# Editing a nanobody against a DUF1330 domain-containing protein

The starting design was a 124-residue nanobody with no settled place on its target, a DUF1330 domain-containing protein. All structures and binding effects described here were predicted by computation, and none was measured in a laboratory.

Target sequence: MPAYLIADIKKIHDRDLMHEYAMAVAPMMEAAGAKRIGTSAPVEVLEGSWDSRRVVIFEFSDMTALKSFYHSEAYKPLIAMRQKASDTTLAIIEGVD

Starting nanobody: QVQLQESGGGLVQAGGSLKLSCTASGLTSSIYVMGWFRQIARKKREFVASIDNFFGVTNYLDSVKGRFIISRDDAKNTLYLQMNSLKPEDTAVYYCAAMVTPGSTKYPEDYDYWGQGTQVTVSS

Backbone model:
């Protein structure tokens, strides 16, 4: 069953640091088999209130692969970098086959 | 190897709008960042805007913020630059560029592939 990492980028405090994070994490996500789904377009709100500026979705082969990436020693220092650079929340959800 | 092809340039009156397109082909999955640069004859290429492949993080030259909008259609492998409220100072050849080796988005030497350029001329 595929698994999805949802990144809700609400605000960017340091664009250069966010870019540095993106360059460092991109090869790690590629090596983990993650695929970005959808576009990088801003969120279009149809109903209700959303404070999200941009939502990015990554597909992993399963929940084990996703959690192994997130909890890896290699990713740990990048968590601090992302949190310093932005107000981004991450959530995960299991998909269907 | 990545090939880039720009289109959408032309002549427009001040205050007008143009939308530039850049279609990427070849090994496009290797692209980390796409960007737009512009060049007036005999000057260095000036950063205009960029968007990264994974998070869609955008950067803009200060003088174009609020007037230009960079976007990407991943299904079509196409980068766009919507240019609004154009000024004569925006007259330049506009280049699409792609970065496949991690680097700085504002530094043209860090971009690996370039289009041929498209002329934008803004008349007063």
């Amino acid at each position: 069953m595929p698994a999805y990492l949802i990144a809700d980028i609400k605000k960017i405090h340091d664009r250069d640091l966010m870019h540095e994070y993106a360059m460092a994490v991109a090869p790690m996500m590629e090596a983990a088999g993650a695929k970005r789904i959808g576009t990088s377009a801003p969120v279009e709100v149809l109903e209700g209130s959303w404070d999200s500026r941009r939502v990015v979705i990554f597909e992993f082969s399963d929940m084990t692969a996703l959690k192994s990436f997130y909890h890896s020693e290699a990713y740990k220092p990048l968590i601090a970098m992302r949190q310093k650079a932005s107000d981004t929340t991450l959530a995960i959800i299991e998909g269907v086959d | 190897q990545v090939q880039l092809q720009e289109s959408g340039g032309g002549l427009v009156q001040a205050g007008g709008s143009l939308k530039l397109s850049c279609t990427a082909s070849g090994l496009t999955s290797s692209i980390y960042v796409m960007g737009w640069f512009r060049q007036i004859a005999r000057k260095k290429r000036e950063f205009v805007a960029s968007i990264d492949n994974f998070f869609g993080v955008t950067n803009y030259l200060d003088s174009v913020k609020g007037r230009f909008i960079i976007s990407r259609d991943d299904a079509k492998n196409t980068l766009y630059l919507q240019m609004n409220s154009l000024k004569p100072e925006d007259t330049a050849v506009y280049y699409c560029a792609a970065m496949v080796t991690p680097g700085s988005t504002k530094y043209p030497e860090d971009y690996d592939y370039w289009g041929q350029g498209t002329q934008v001329t803004v008349s007063s």

Residues are numbered sequentially along each chain, without an antibody numbering scheme. Each round edited the current lead, meaning the best design so far, and was compared with it.

## The three CDR loops

When round 1 introduced Y32D/G56S/P102I, the predicted verdict was weaker binding. The edits put a negative charge in CDR1, replaced a flexible glycine in CDR2 and removed a rigid proline from CDR3. Neither version could be placed reliably, so no contact explained the loss.

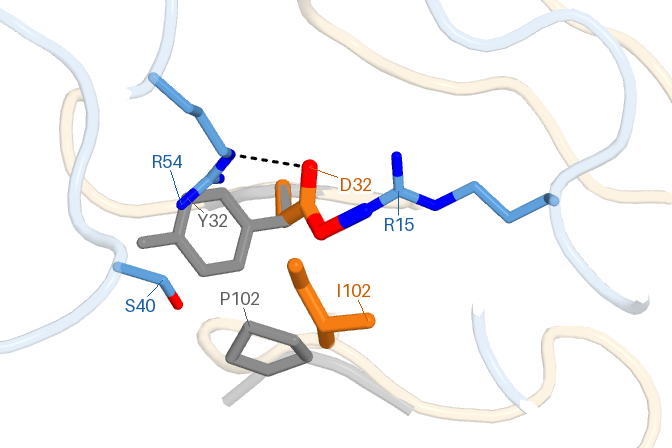
Y32D and P102I near target R15, S40 and R54, with the old binder laid onto the new pose, old side chains in gray, new ones in orange and target residues in blue. Throughout, dashed lines are the polar contacts of just the one model drawn; the text goes by what most predictions agree on, which may be fewer bonds.

Round 2 modeled N53W/F55Y/T58F, which appeared to impair binding. CDR2 gained considerable aromatic bulk, but the nanobody's position remained uncertain. Large rings generally help only where there is a matching surface to bury them against.

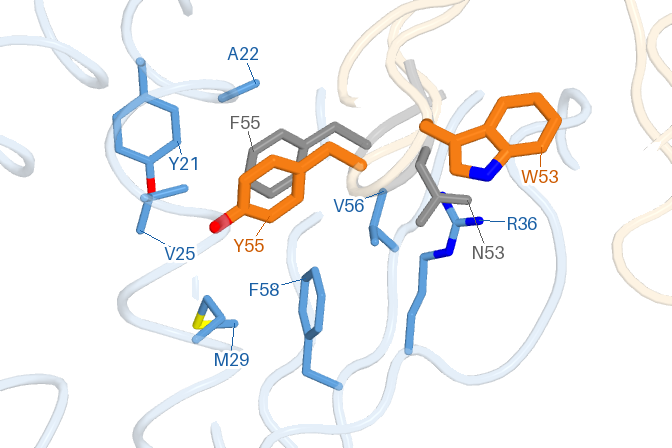
F55Y and N53W, with target Y21, A22, V25, M29, R36, V56 and F58.

Under V100T/T105S in round 3, predicted affinity went up, and the nanobody took up a well-defined position along a target helix. In CDR3, S105 rested against target H19, while T100 made no lasting contact. Both edits trimmed nonpolar surface and may have changed the loop's preferred shape, though neither was tested alone. This variant became the current lead.

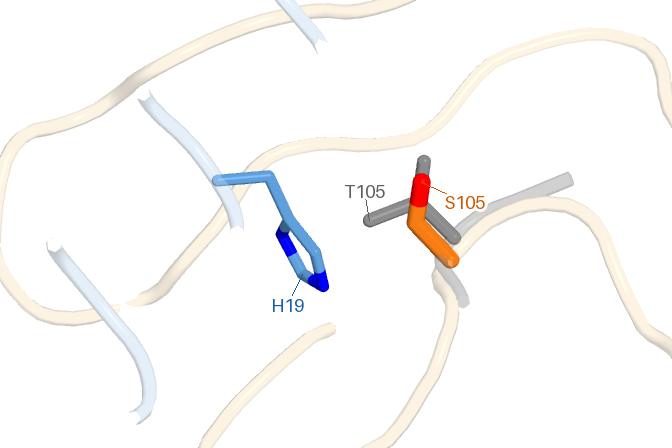
T105S beside target H19.

## Along the target helix

Round 4 examined Y32R, and the result was a predicted loss of binding relative to the current lead. Binder Y32 had lain against target M23 and A26 while hydrogen bonding to E30. Arginine might seem a natural partner for that glutamate, yet the variant had no dependable placement. A flexible, charged side chain was probably a poor substitute for a ring covering nonpolar surface.

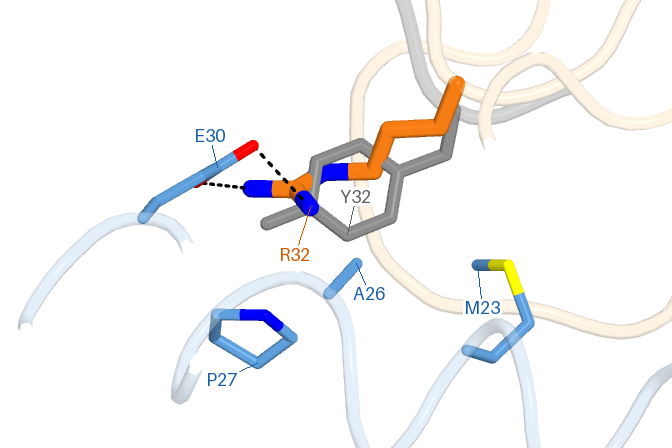
Y32R, with target M23, A26, P27 and E30.

G56D/G103F, in round 5, was expected to weaken binding. Binder G56 had only grazed target S40 and R54, and binder G103 had made a backbone hydrogen bond to target H19. With both glycines replaced, the binding position became uncertain. Crowding or backbone strain at either site could have been responsible.

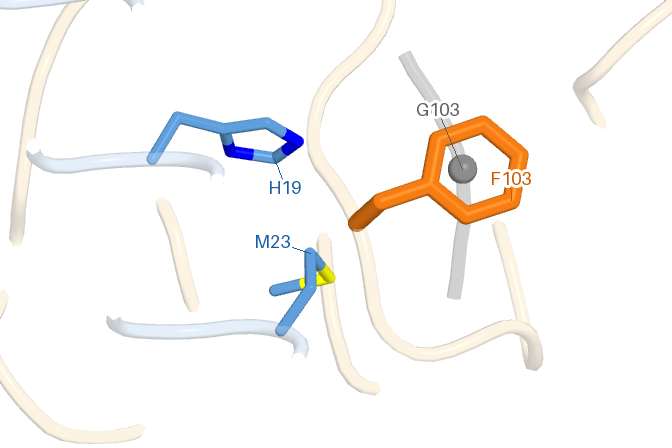
G103F near target H19 and M23, with the variant laid onto the earlier design's pose.

Round 6 changed the binder by D52M, and what followed was weaker computed binding. Binder D52 had made only glancing contact with target A22 and M23, nonpolar neighbors that might have suited methionine. Instead the nanobody lost its defined position, which so light a contact did not explain.

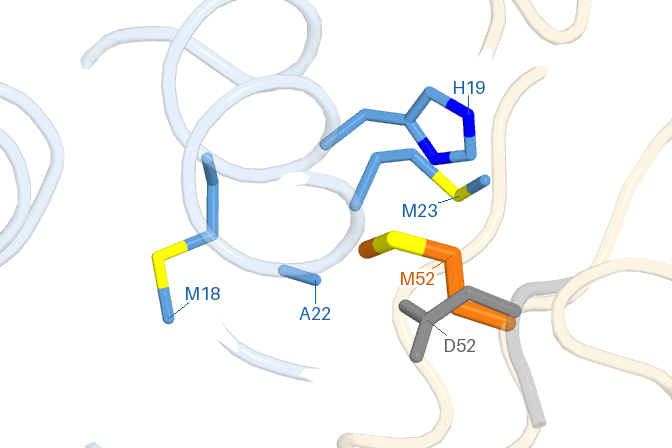
D52M, with target M18, H19, A22 and M23.

## CDR3 and its neighbors

With S105F introduced in round 7, the predicted verdict was improved binding. Serine had touched only target H19, whereas phenylalanine lay against both D16 and H19, and its backbone hydrogen bonded to H19. The broad ring probably covered surface at this end of the helix that serine could not reach. The edit was carried forward.

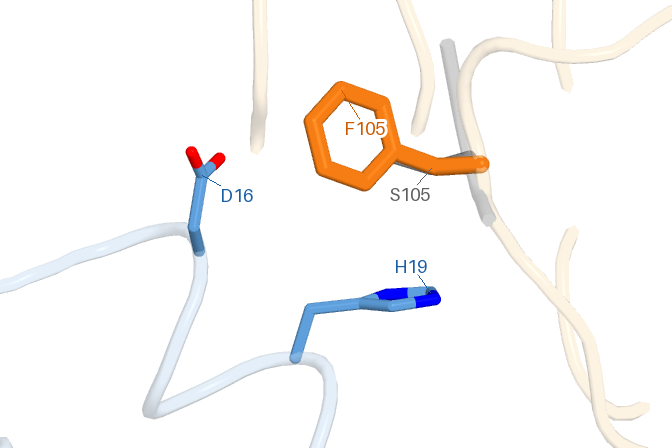
S105F beside target D16 and H19.

The variant modeled in round 8 was Y32F/N59S/P102S, and it appeared to impair binding severely. Lacking tyrosine's hydroxyl, binder F32 lost the hydrogen bond to target E30, and it touched A26 and P27 but no longer M23. Binder S102 also gave up proline's contact with target M23, and binder G103 lost its backbone bond to target H19.

New contacts did form: binder S59 hydrogen bonded to target D16, and binder D52, F55 and V57 met target A22, V56 and H19, respectively. They apparently fell well short of replacing what was lost.

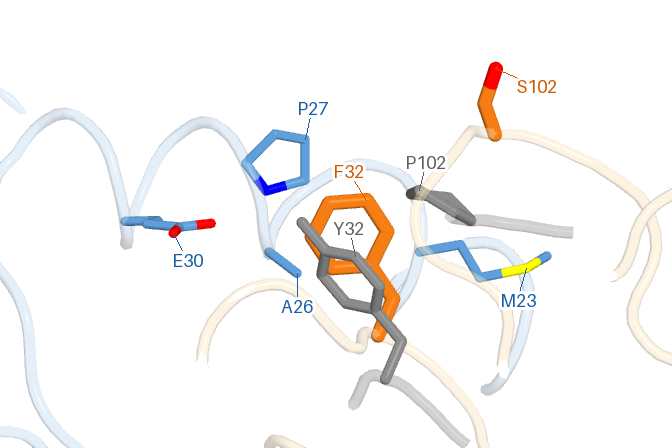
Y32F and P102S, with target M23, A26, P27 and E30.

Under F54Q/F105Q in round 9, modeled affinity went down. Binder F54 had nestled against target A26, M29 and F58, and glutamine kept only A26. Binder Q105 held on to target H19 and made side-chain hydrogen bonds to both D16 and H19, while framework residue D74 gained contact with target T39. Hydrogen bonds at a surface compete with water, which may be why they did not make up for two missing rings.

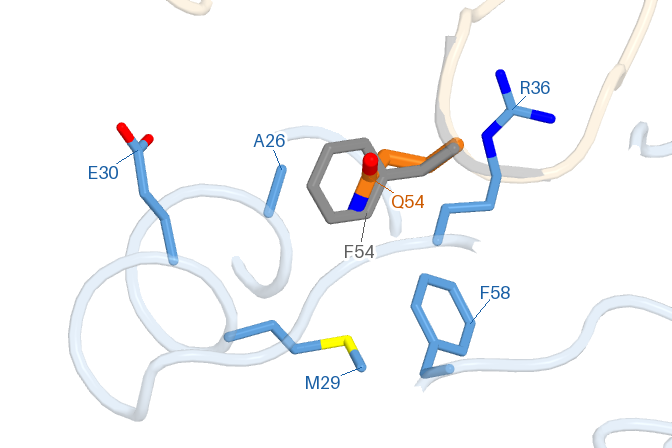
F54Q, with target A26, M29, E30, R36 and F58.

## Around target A22 and M23

Binding was examined for D52S in round 10, and the prediction was a large loss against the current lead. Aspartate's light touch on target A22 and M23 gave way to a complex with no clear arrangement. Since both a small polar residue and a longer nonpolar one had now done worse, the aspartate may have been helping to hold CDR2 in shape.

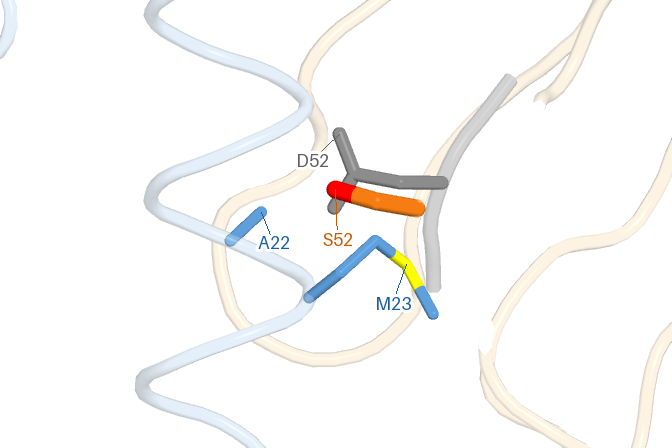
D52S beside target A22 and M23.

P102S alone, in round 11, was expected to weaken binding. Proline had pressed against target M23, which serine only brushed. Farther away, binder Y32 lost its hydrogen bond to target E30 and binder F105 left target D16, although binder G56 and N59 gained hydrogen bonds to target R54 and R15, respectively.

Proline probably supplied loop stiffness as well as nonpolar contact. The loss was smaller than in round 8, suggesting that Y32F, N59S or both had added to the damage there.

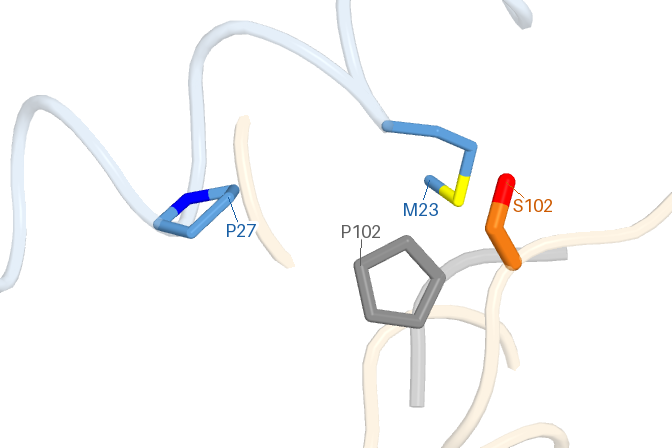
P102S beside target M23 and P27.

In round 12 the binder was changed by Y32T/V33T/F54Y, and a steep fall in predicted binding followed. Binder Y32 and V33 had both leaned on target M23, with binder F54 against target A26, M29 and F58. The edits removed one ring and brought hydroxyl groups to two nonpolar contacts. Any of these could have been costly, but the variant could not be placed well enough to tell.

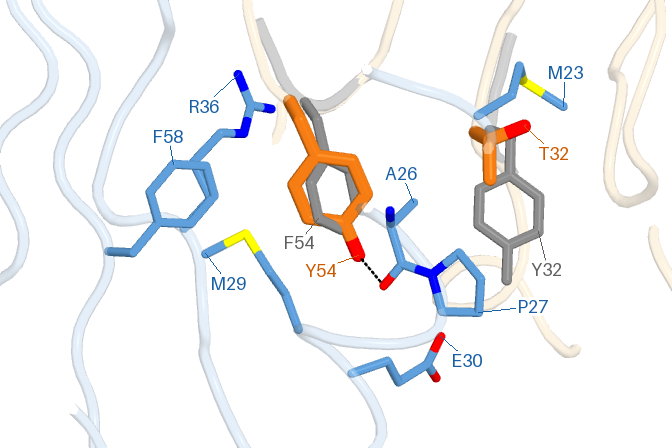
F54Y and Y32T, with target M23, A26, P27, M29, E30, R36 and F58.

## Where the helix meets the strands

When round 13 introduced F55I/G103N, the computed verdict was better binding. Binder F55 had contacted target I9, Y21, A22, V25 and F58. Isoleucine kept all but V25 and added target M18 and V56. Binder F54 picked up target V25, while binder V57 lost contact with target I12.

Binder N103 retained the backbone bond to target H19, so glycine was not required there. A branched side chain at position 55 may have fitted better between helix and strands, but the gain belonged to the pair, and both edits were kept.

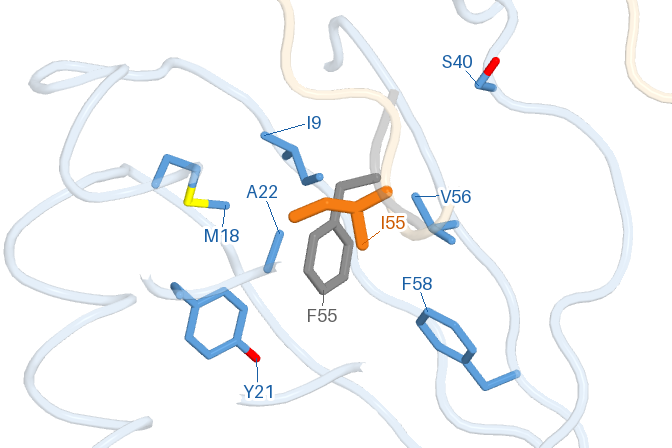
F55I, with target I9, M18, Y21, A22, S40, V56 and F58.

Round 14 modeled I55K/F105W, which appeared to impair binding greatly. The nanobody moved to a different position. Binder K55 left isoleucine's hydrophobic cluster and merely skimmed target E20, while binder W105 lay on target M23 and A26 instead of D16 and H19. The cost of burying a charged lysine was a plausible cause, although the larger ring may have contributed.

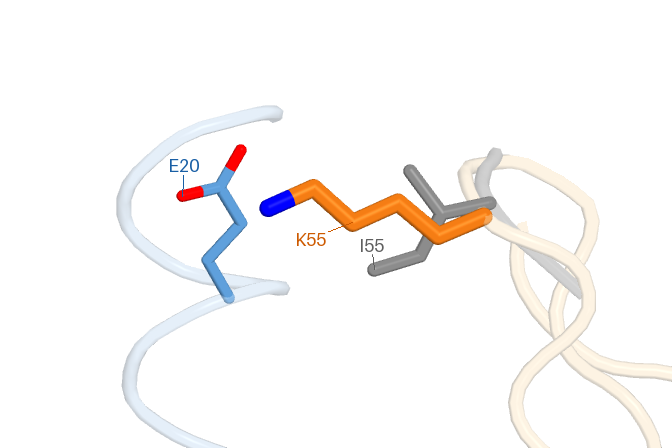
I55K near target E20, with the old binder laid onto the new pose.

Under F54W/F105Y/K106R in round 15, predicted affinity rose. Binder W54 kept target A26, M29 and F58, and exchanged A22 and V25 for E30 and A34. Binder Y105 preserved the ring contacts with target D16 and H19 and added a hydrogen bond to D16. Binder R106 formed a salt bridge with the same aspartate, as lysine had.

Nearby, binder Y32 reached target P27 and binder D52 settled against target A22. Binder I55 gained target V25 but lost I9, M18 and V56. The broader ring at 54 and the added hydrogen bond at 105 were both plausible contributors, though neither was isolated. All three edits entered the current lead.

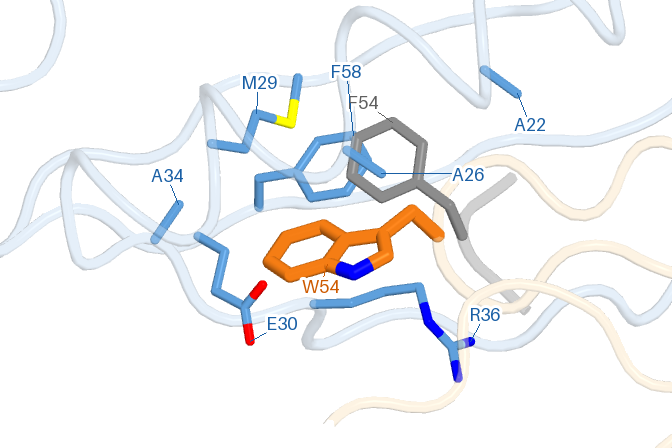
F54W, with target A22, A26, M29, E30, A34, R36 and F58.

## CDR1 and the start of CDR2

Round 16 examined Y32Q/N53E, and predicted binding fell far below the current lead. Binder E53 kept the backbone hydrogen bond to target R36 and added a salt bridge with it, and binder N59 gained a hydrogen bond to target R15. Binder Q32, however, only grazed target M23 and A26, losing the P27 contact and the bond to E30. Removing tyrosine probably outweighed the new polar contacts, though E53 could have carried a cost of its own.

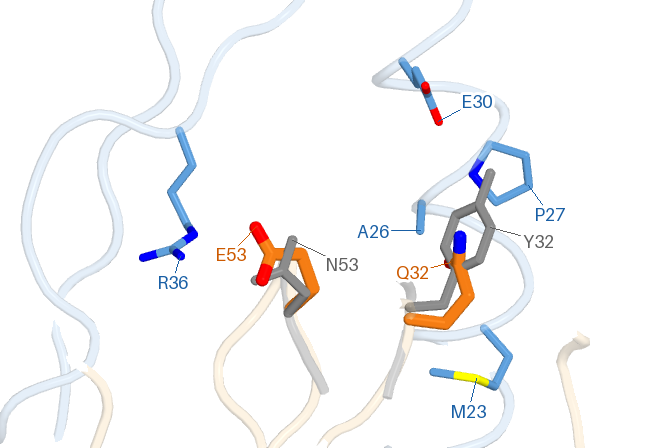
Y32Q and N53E, with target M23, A26, P27, E30 and R36.

D52G, in round 17, was expected to weaken binding sharply. Aspartate had rested against target A22, and glycine made no consistent contact. That small change hardly accounted for so large a loss, again suggesting that D52 supported the loop carrying binder W54 and I55.

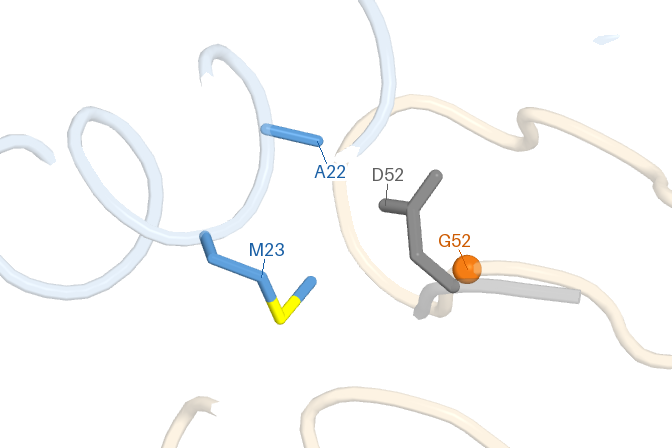
D52G beside target A22 and M23.

## The whole interface

The best design came from round 15 and carried F54W/F55I/V100T/G103N/T105Y/K106R relative to the start. It was predicted to bind far better than the starting nanobody, through a well-defined interface.

Final nanobody: QVQLQESGGGLVQAGGSLKLSCTASGLTSSIYVMGWFRQIARKKREFVASIDNWIGVTNYLDSVKGRFIISRDDAKNTLYLQMNSLKPEDTAVYYCAAMTTPNSYRYPEDYDYWGQGTQVTVSS

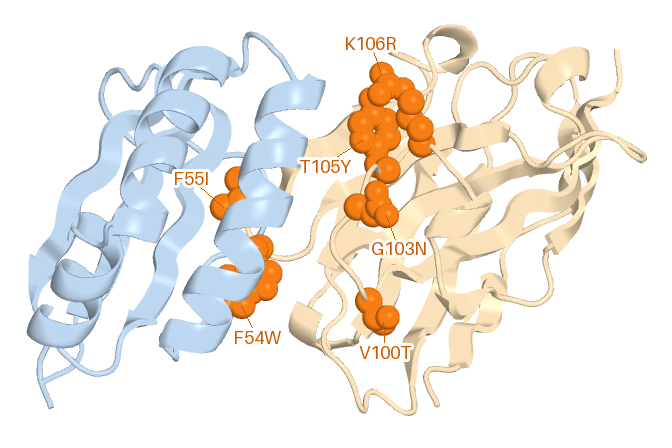
The final complex, with the target in pale blue, the binder in pale orange and side chains that differ from the start as orange spheres.

The predictions favored a hydrophobic center, with binder W54 and I55 covering target A22, V25, A26, M29 and F58. At one end of the helix, they favored phenylalanine or tyrosine at binder position 105 against target D16 and H19, beside a positive residue at 106. Polar links completed the interface: binder N53 and D74 to target R36, binder T58 to target R15, and the backbone of binder N103 to target H19.

They also favored keeping three original binder residues. Y32 combined ring packing with a hydrogen bond to target E30, and every variant replacing it did worse, although only Y32R was tested alone. P102 joined binder V33 in covering target M23. D52 mattered more than its modest contacts suggested, outperforming methionine, serine and glycine.

The predictions argued against replacing those three and, on the evidence of combined edits, against glutamine or lysine in the hydrophobic center. Extra hydrogen bonds and salt bridges did not rescue variants that gave up nonpolar contact. The favored binder covered the target's nonpolar surface closely and added polar bonds where that packing could stay in place.